Student: Which surface of the target does this binder cover?

Tutor: It lies across a helical patch and reaches over to neighbouring strands and loops. The target is the histidine utilization repressor of Cohaesibacter, a GntR family transcriptional regulator. All structures and outcomes here are computed predictions, with nothing measured.

Student: Here is the target: MRVESARVAIVSGGGCVGSVPKSGYLAIKGYISTMIRSKEWPPGHLLPTETELAAQFDCARATVNRALGELAEEQIIDRRRKAGSRVRDGRERMANLKIQFPCREIEAMGKDHRYVSLKREMCALPMLLQNIGETRLEDQCLRTEGVHYASETPFQFERSWFRRNAFPELFQEGGKVKAPCITLLEKNPFYHGSLCVSASKANHIEARHLGIKVGEPLINKEYILTDGLEGTPVAVMQIRYKPDYSISCIF

And the starting minibinder, 64 residues long: MTLEELAKKAGLTEDEFVEQMNTGTLSAGDFPKEQQEEIKKGAKELSEDKDAPEFYKMMAKSLL

Backbone model:
Amino acid sequence: MRVESARVAIVSGGGCVGSVPKSGYLAIKGYISTMIRSKEWPPGHLLPTETELAAQFDCARATVNRALGELAEEQIIDRRRKAGSRVRDGRERMANLKIQFPCREIEAMGKDHRYVSLKREMCALPMLLQNIGETRLEDQCLRTEGVHYASETPFQFERSWFRRNAFPELFQEGGKVKAPCITLLEKNPFYHGSLCVSASKANHIEARHLGIKVGEPLINKEYILTDGLEGTPVAVMQIRYKPDYSISCIF
Amino acid sequence: MTLEELAKKAGLTEDEFVEQMNTGTLSAGDFPKEQQEEIKKGAKELSEDKDAPEFYKMMAKSLL
């Protein structure tokens, strides 16, 4: 049903169409992206070959080739016809961005920070926090959702996941629920990790809590925090900014 | 257990499921309570399938 029907075989009225299901190449893209974002594959890492990936996903090499082509176009990997594909090394192109957690970012704007917790639950580790071969994943993660206010205005909608064994202090009961960034900064003034900035359209939940219309453009930040500079991922923080947000820096 | 069958238990097509899992936005608690146990059971079955691609097992494990 989700198989795209754009091929000549469809026009001829044949039963099973020859189009490749989107899930196949999307799964391969997701796998590679997850390995890169989780740092299992650091910059410069040589990817598995097209043949190896096709075997791993039990799919046609054409499906793999499509996934790799899209990742190269998105500048996530570098494809070389005689040298294979490697994780793109973008380190020398780092922007001079101010990397600030929500509470500090709002305070730097000269606004009062307030946080409203919407969801707080134990869950299984999301894919980005899983180590390969890890078998016990249930209840090993705290999932939070909340809204950060800049004074009286909703400014950021946050969804975050925290490994239990890395952030036991987030699991402490009692008192008013604080924004995770406050607890994190009380523990440690600095964190290592990565930041990805992207765009999306507001879904129903984001729109309701940000006070905007569904479909409005959003800037997203995704922080992946690691256990030390070269450590494995221990947290994911996904932050959706209201539409009038902009990023600026001096370089 | 196939990825398509797990997606169907979640009320999604396989494409929808993969897209949502790639963004890290699904957990078992996001589904109606009556569906959660079937989803977890299917997820456990897929996560333990030695022949399944590792990435499919990672997706399944996130729903346990």
């Amino acid at each position: 049903m989700r198989v795209e029907s754009a091929r000549v075989a469809i026009v001829s009225g044949g039963g099973c169409v020859g189009s490749v299901p989107k899930s196949g190449y999307l799964a391969i893209k997701g796998y590679i992206s997850t390995m890169i974002r989780s740092k299992e594959w650091p910059p410069g890492h040589l990817l598995p070959t097209e043949t190896e990936l096709a075997a791993q996903f039990d799919c046609a090499r054409a499906t793999v080739n499509r996934a790799l082509g899209e990742l190269a176009e998105e500048q996530i990997i570098d494809r070389r016809r005689k040298a294979g594909s490697r994780v793109r090394d973008g380190r020398e192109r780092m922007a001079n961005l101010k990397i600030q957690f929500p509470c500090r970012e709002i305070e730097a704007m000269g606004k009062d920070h307030r946080y409203v917790s919407l969801k707080r639950e134990m869950c299984a580790l999301p894919m980005l926090l899983q180590n390969i071969g890890e078998t016990r994943l249930e209840d090993q993660c705290l999932r939070t959702e909340g809204v950060h206010y800049a004074s009286e205005t909703p400014f950021q909608f946050e969804r975050s996941w925290f490994r239990r064994n890395a952030f036991p202090e987030l699991f402490q009961e009692g008192g008013k629920v604080k924004a995770p960034c406050i607890t994190l900064l009380e523990k440690n003034p600095f964190y290592h990790g990565s930041l990805c900035v992207s765009a999306s359209k507001a879904n129903h939940i984001e729109a309701r809590h940000l006070g905007i219309k569904v479909g409005e453009p959003l800037i997203n930040k995704e922080y992946i925090l690691t256990d030390g500079l070269e450590g494995t991922p221990v947290a994911v923080m996904q932050i959706r900014y209201k539409p009038d947000y902009s990023i600026s820096c001096i370089f | 257990m196939t990825l398509e069958e797990l997606a169907k238990k979640a009320g999604l097509t396989e494409d929808e499921f993969v897209e949502q899992m790639n963004t890290g936005t699904l957990s078992a608690g996001d589904f109606p309570k009556e569906q959660q146990e079937e989803i977890k059971k299917g997820a456990k079955e897929l996560s333990e399938d030695k022949d399944a691609p590792e990435f499919y097992k990672m997706m399944a494990k996130s729903l346990l």

That is our baseline. What happens with glutamine in place of the binder's Ser62?

Tutor: Predicted affinity falls sharply. Ser62, in helix 4, rests against the target's Pro126, whereas the mutant cannot be placed with confidence. There may be too little room for a longer side chain.

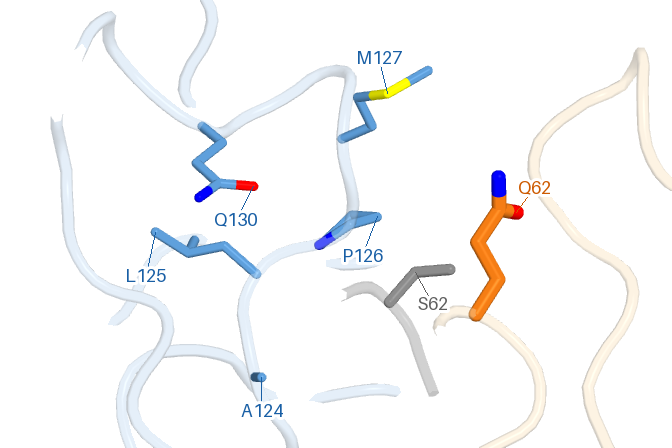
Glutamine (orange) in place of Ser62 (gray), with target residues including Pro126 and Met127 in blue. Each close-up shows one of several predicted models, with close polar atoms joined by dashes; the description keeps to bonds found in a majority of the models.

Student: What about valine in place of Thr25, with glutamate in place of Leu64?

Tutor: The pair is predicted to destabilize the complex greatly. Both are loop positions: the backbone of Thr25 hydrogen-bonds to target Arg159, and Leu64 lies against target Glu138. The mutant has no reliable pose. Glutamate might repel Glu138, but either substitution could be responsible.

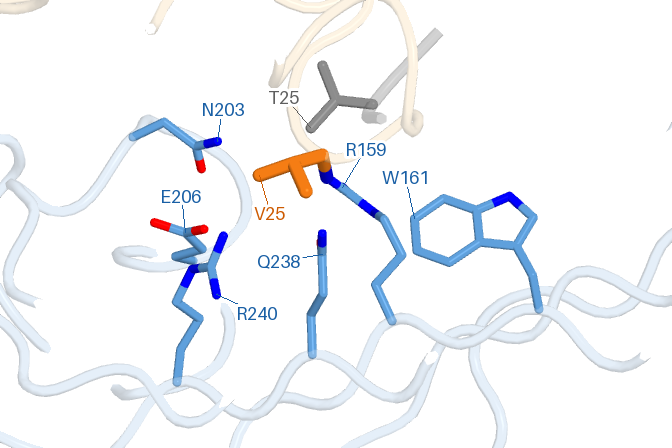
Valine in place of Thr25, near target Arg159, Trp161 and Gln238.

Student: And tyrosine in place of Ser62?

Tutor: This mutant is far less likely to bind, by the model. Serine fits beside target Pro126, but with tyrosine no convincing arrangement emerges. As with glutamine, crowding is a plausible cause. The starting design remains the baseline.

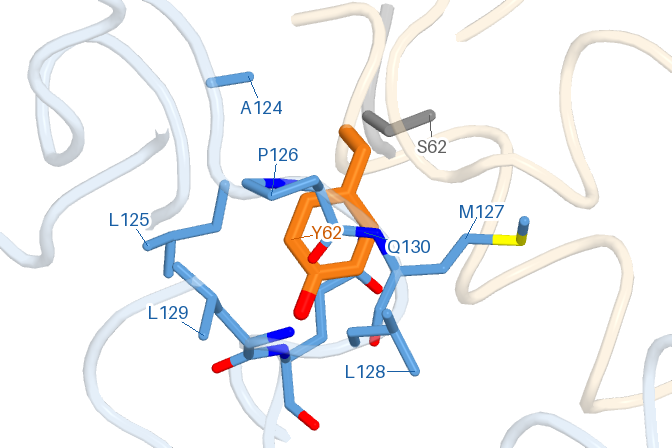
Tyrosine in place of Ser62, overlaid on the baseline pose near target Pro126, Met127 and Gln130.

Student: How does serine in place of Gly29 fare?

Tutor: The modelled interaction gets stronger, and this becomes the baseline. The loop glycine has no steady partner, while serine hydrogen-bonds to target Lys119 and Glu121, and its backbone also bonds to Lys119. A small hydroxyl probably suits this charged patch. The binder shifts too: its Thr25 settles against target Pro126 and Trp161, and its Thr23 loses a backbone hydrogen bond to target Gln238.

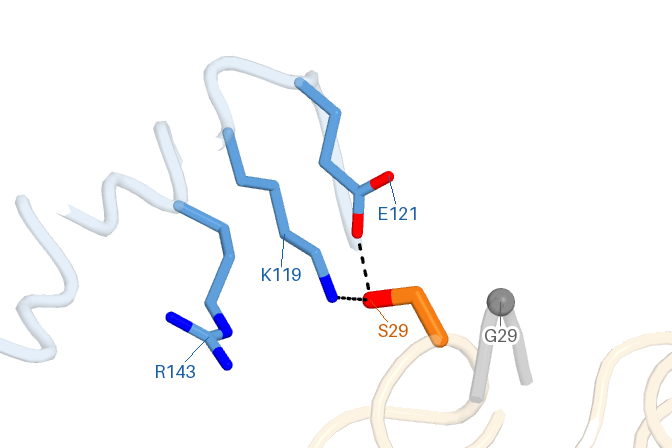
Serine in place of Gly29, with target Lys119, Glu121 and Arg143.

Student: Suppose we have isoleucine in place of Val18 and glycine in place of Asp30?

Tutor: Predicted affinity falls a long way. In the baseline, Val18 in helix 2 touches target Leu26 and Ala27. The loop residue Asp30 forms salt bridges with target Arg143 and Arg159, despite the like charge of nearby Glu145. The mutant's placement is uncertain. Glycine cannot make those bridges, though its effect is inseparable here from isoleucine's.

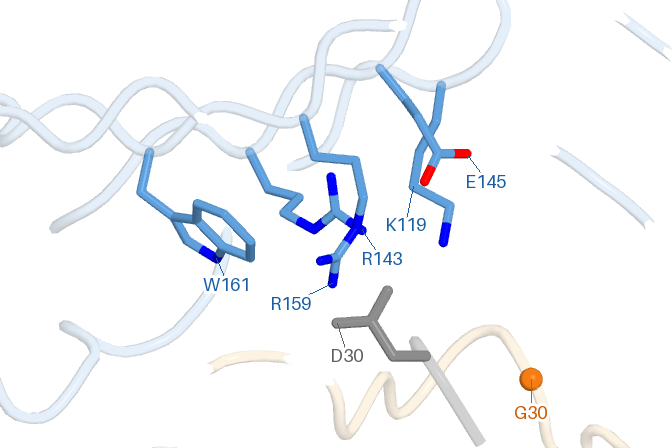
Glycine in place of Asp30, overlaid on the baseline pose near target Arg143, Glu145 and Arg159.

Student: What does leucine in place of Thr25 do?

Tutor: It is predicted to stabilize the complex, and is carried forward. Threonine touches target Pro126 and Trp161; leucine keeps those and reaches Leu128 and Val236, apparently filling a hydrophobic hollow. Its backbone hydrogen bond moves from target Arg159 to Trp161. The pose shifts, and binder Gly24 now bonds backbone to backbone with target Met127 and Leu128. Binder Ser27 trades its hydrogen bond to target Trp161 for one to Arg143, while binder Ser29 lets go of target Lys119.

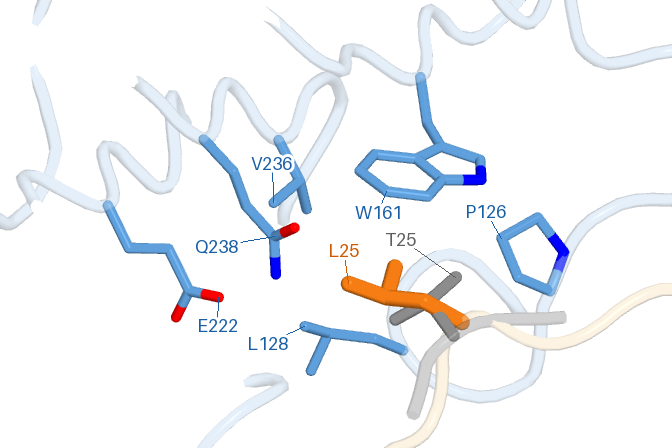
Leucine in place of Thr25, among target Pro126, Leu128, Trp161 and Val236.

Student: And isoleucine in place of Glu4, in helix 1?

Tutor: The modelled interaction gets much weaker. Glu4 has no consistent contact, and isoleucine only grazes target Ser12. The binder moves, its Ser29 gaining a hydrogen bond to target Arg143 and its Met58 meeting target Met127. These contacts do not explain the loss.

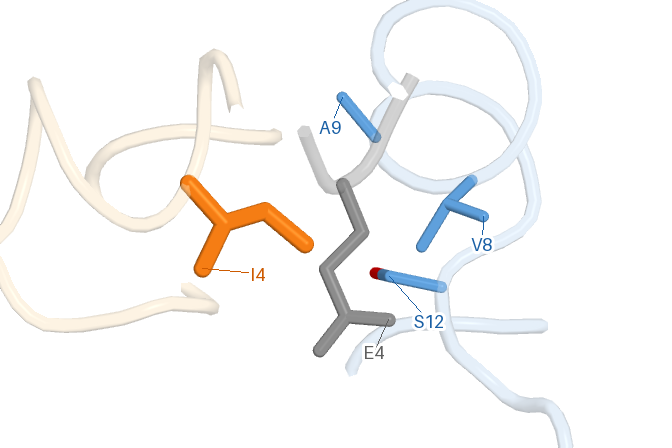
Isoleucine in place of Glu4, with the old binder overlaid on the new pose near target Val8, Ala9 and Ser12.

Student: How about leucine in place of Val18, with tyrosine in place of Phe55?

Tutor: Predicted affinity rises, and both substitutions join the baseline. Leucine retains valine's contacts with target Leu26 and Ala27 and adds Ser23. In helix 4, tyrosine lies against target Gly30, Tyr31, Thr34 and Met127, as phenylalanine does, but also touches Phe57 and hydrogen-bonds to Thr34 and the Gly30 backbone. Elsewhere, binder Glu19 gains contact with target Leu26, and binder Met58 with target Met127. Fuller packing and a satisfied hydroxyl may both help; neither substitution can take the credit alone.

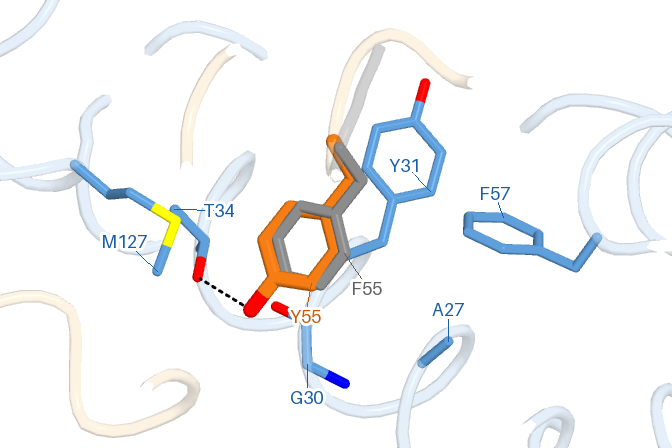
Tyrosine in place of Phe55, with target Gly30, Tyr31, Thr34, Phe57 and Met127.

Student: What follows from valine in place of Glu19 and isoleucine in place of Thr23?

Tutor: By the model, binding becomes much less likely. In helix 2, Glu19 makes a salt bridge with target Lys22 and leans on Leu26, while the Thr23 backbone hydrogen-bonds to target Arg37. The mutant finds no dependable position. Losing the charge pair could matter, but so could the extra bulk at position 23.

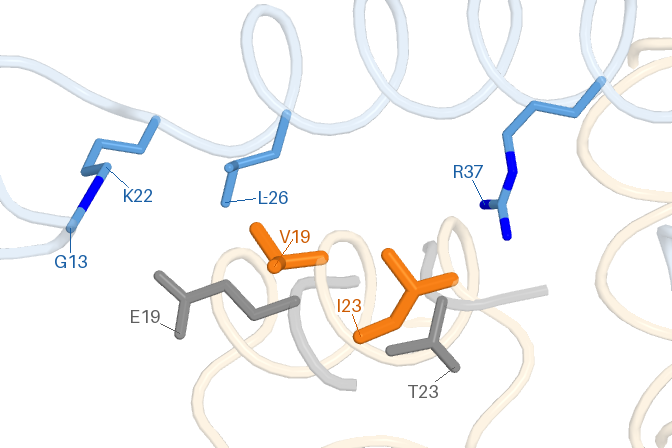
Valine in place of Glu19 and isoleucine in place of Thr23, overlaid on the baseline pose near target Lys22, Leu26 and Arg37.

Student: And isoleucine in place of Pro53?

Tutor: That is predicted to destabilize the complex severely. This loop proline nestles against target Gln56 and Phe57; with isoleucine, the docking is unresolved. Proline's rigid ring may both fit that surface and shape the approach to helix 4.

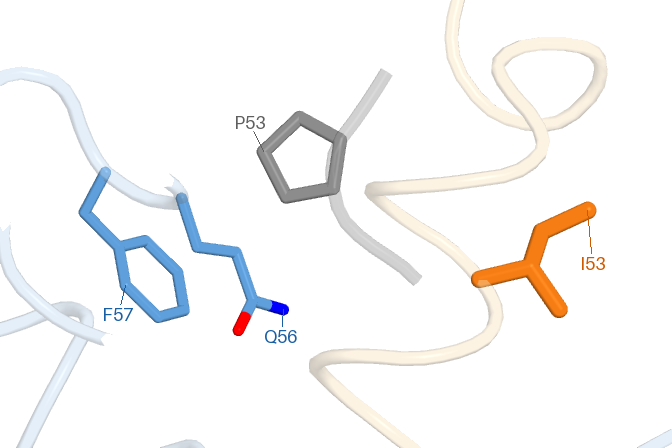
Isoleucine in place of Pro53, overlaid on the baseline pose beside target Gln56 and Phe57.

Student: What about aspartate in place of Glu19?

Tutor: The modelled interaction gets weaker. Aspartate keeps the charge but holds neither the salt bridge to target Lys22 nor the contact with Leu26, presumably because it is a carbon shorter. Binder Leu25 also loses its backbone bond to target Trp161, and binder Asp30 comes close to the like-charged target Glu145.

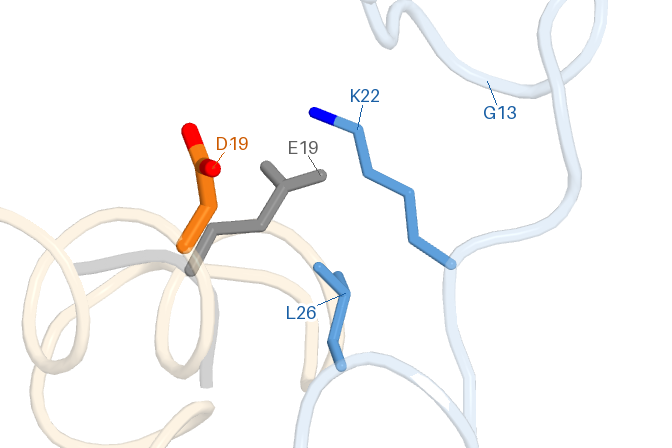
Aspartate in place of Glu19, with target Lys22 and Leu26.

Student: Take threonine in place of both Asn22 and Met58. What happens?

Tutor: Predicted affinity falls steeply. Asn22, in helix 2, hydrogen-bonds to the backbone of target Leu26 and touches Gly30. Met58, in helix 4, lies against target Met35 and Met127, with a backbone bond to Gln130. No trustworthy pose appears for the mutant. Short, branched threonine may fit either site poorly, but the pair cannot tell us which.

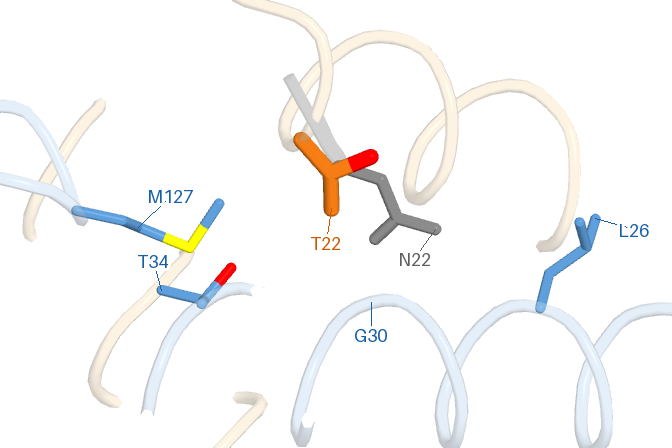
Threonine in place of Asn22, overlaid on the baseline pose near target Leu26, Gly30 and Thr34.

Student: And histidine in place of Lys61, with lysine in place of Leu64?

Tutor: The model makes this mutant far less likely to bind. Lys61 in helix 4 contacts target Leu137, and the terminal Leu64 contacts target Glu138. A lysine near that glutamate sounds attractive, yet the mutant has no clear placement. Disturbed packing at either position might be the reason.

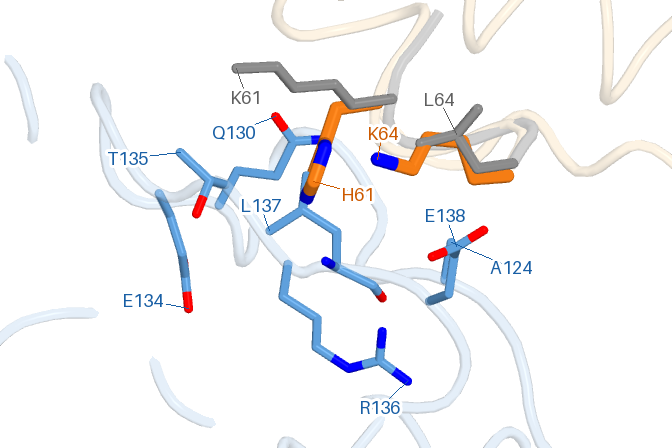
Histidine in place of Lys61 and lysine in place of Leu64, overlaid on the baseline pose near target Leu137 and Glu138.

Student: What of asparagine in place of Tyr55 and leucine in place of Tyr56?

Tutor: Together they are predicted to destabilize the complex greatly. Tyr55 supplies packing and hydrogen bonds around target Gly30 and Thr34, while Tyr56 covers target Ala27 and Phe57. The mutant's pose is doubtful. Smaller side chains probably cannot replace both rings, though their separate contributions are unknown.

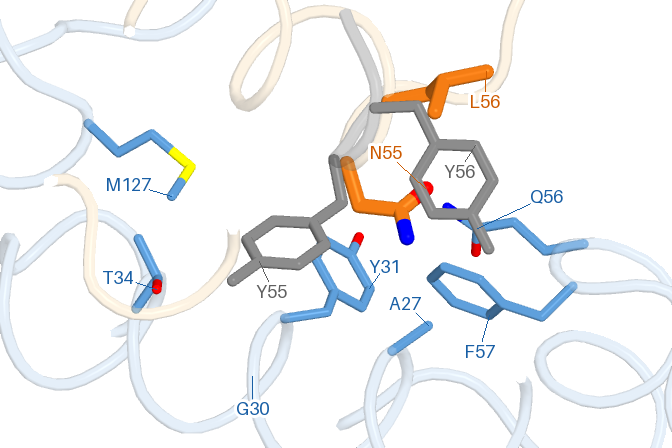
Asparagine in place of Tyr55 and leucine in place of Tyr56, overlaid on the baseline pose near target Ala27, Gly30, Thr34 and Phe57.

Student: How does aspartate in place of Asn22 do?

Tutor: The modelled interaction gets far weaker, with no settled pose. Asparagine's amide can donate a hydrogen bond to the backbone of target Leu26. Aspartate has a similar shape but lacks that donor, and would probably bury a charge beside target Gly30.

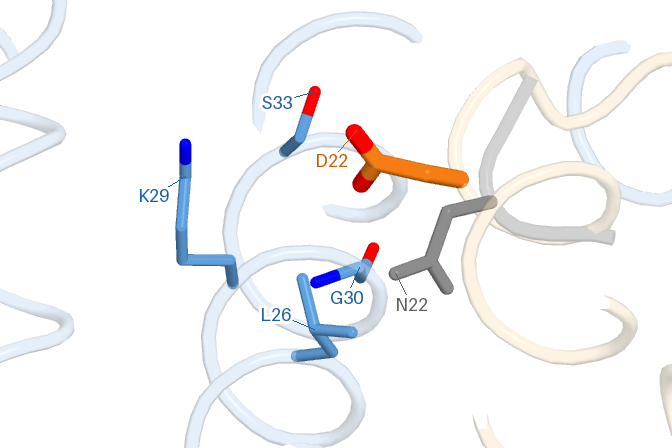
Aspartate in place of Asn22, overlaid on the baseline pose near target Leu26, Lys29 and Gly30.

Student: And alanine in place of Ser29?

Tutor: There is a large fall in predicted affinity. Serine hydrogen-bonds to target Glu121, whereas alanine merely brushes that residue and target Arg2. Since serine also outperforms glycine, its hydroxyl seems to be what counts.

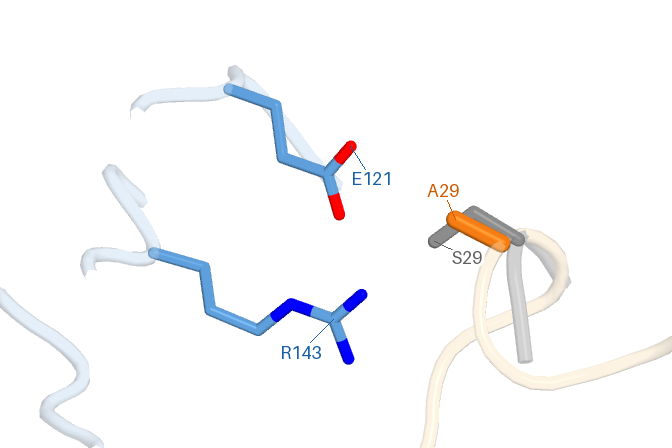
Alanine in place of Ser29, with target Glu121 and Arg143.

Student: What about tryptophan in place of Gly24, plus glutamine in place of Ser29?

Tutor: Binding is much less likely, by the model. The loop's Gly24 pairs with the backbone of target Met127 and Leu128, and Ser29 bonds to target Glu121. The mutant cannot be reliably positioned. Tryptophan could block that close backbone approach, or glutamine could be too long.

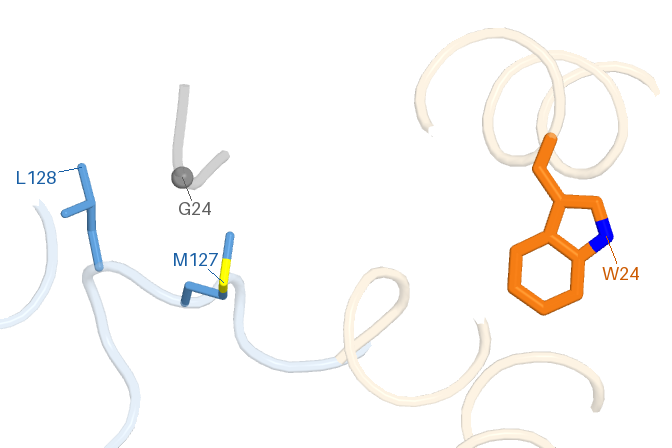
Tryptophan in place of Gly24, overlaid on the baseline pose beside target Met127 and Leu128.

Student: And valine in place of Met58?

Tutor: Predicted affinity falls heavily, leaving the pose uncertain. Methionine reaches target Met35 and Met127 while its backbone bonds to Gln130. Valine probably lacks that reach, and its branching, like threonine's, is less comfortable in a helix.

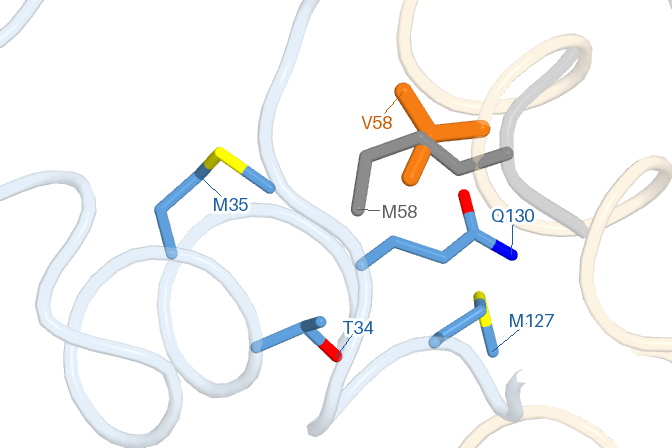
Valine in place of Met58, overlaid on the baseline pose near target Met35, Met127 and Gln130.

Student: Which design comes out best overall?

Tutor: The one with serine in place of Gly29, leucine in place of both Thr25 and Val18, and tyrosine in place of Phe55. Its modelled interaction is far stronger than the starting design's, and its interface is predicted with confidence.

Its sequence is: MTLEELAKKAGLTEDEFLEQMNTGLLSASDFPKEQQEEIKKGAKELSEDKDAPEYYKMMAKSLL

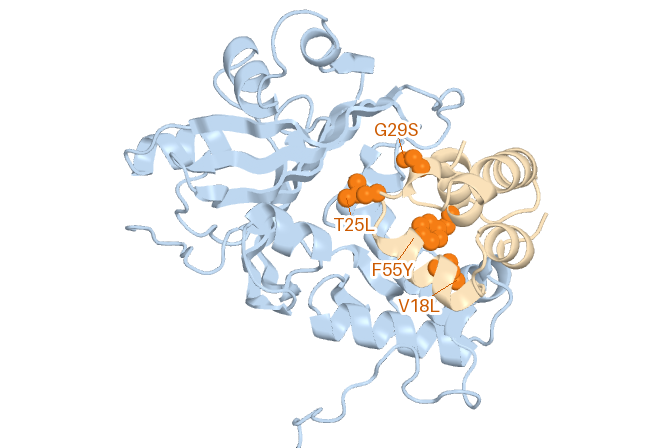
The whole final complex, with the target pale blue, the binder pale orange and side chains that differ from the start as orange spheres.

Student: So what does this target want from a binder?

Tutor: In the binder's helix 2, the predictions favor glutamate at 19, long enough to reach target Lys22, and asparagine at 22 to bond with the target's backbone. Leucine at 18 is favored jointly with tyrosine at 55. In the loop after helix 2, they favor leucine at 25 for the hydrophobic hollow and serine at 29 for target Glu121. Binder Gly24 and Asp30 look worth keeping, though that evidence comes from paired substitutions.

Around helix 4, they favor proline at 53, aromatic rings at 55 and 56 taken together, a long, flexible methionine at 58 and a small serine at 62. They argue against bulk at 62, negative charge at 22, shorter side chains at 19 or 58, and removing the hydroxyl at 29.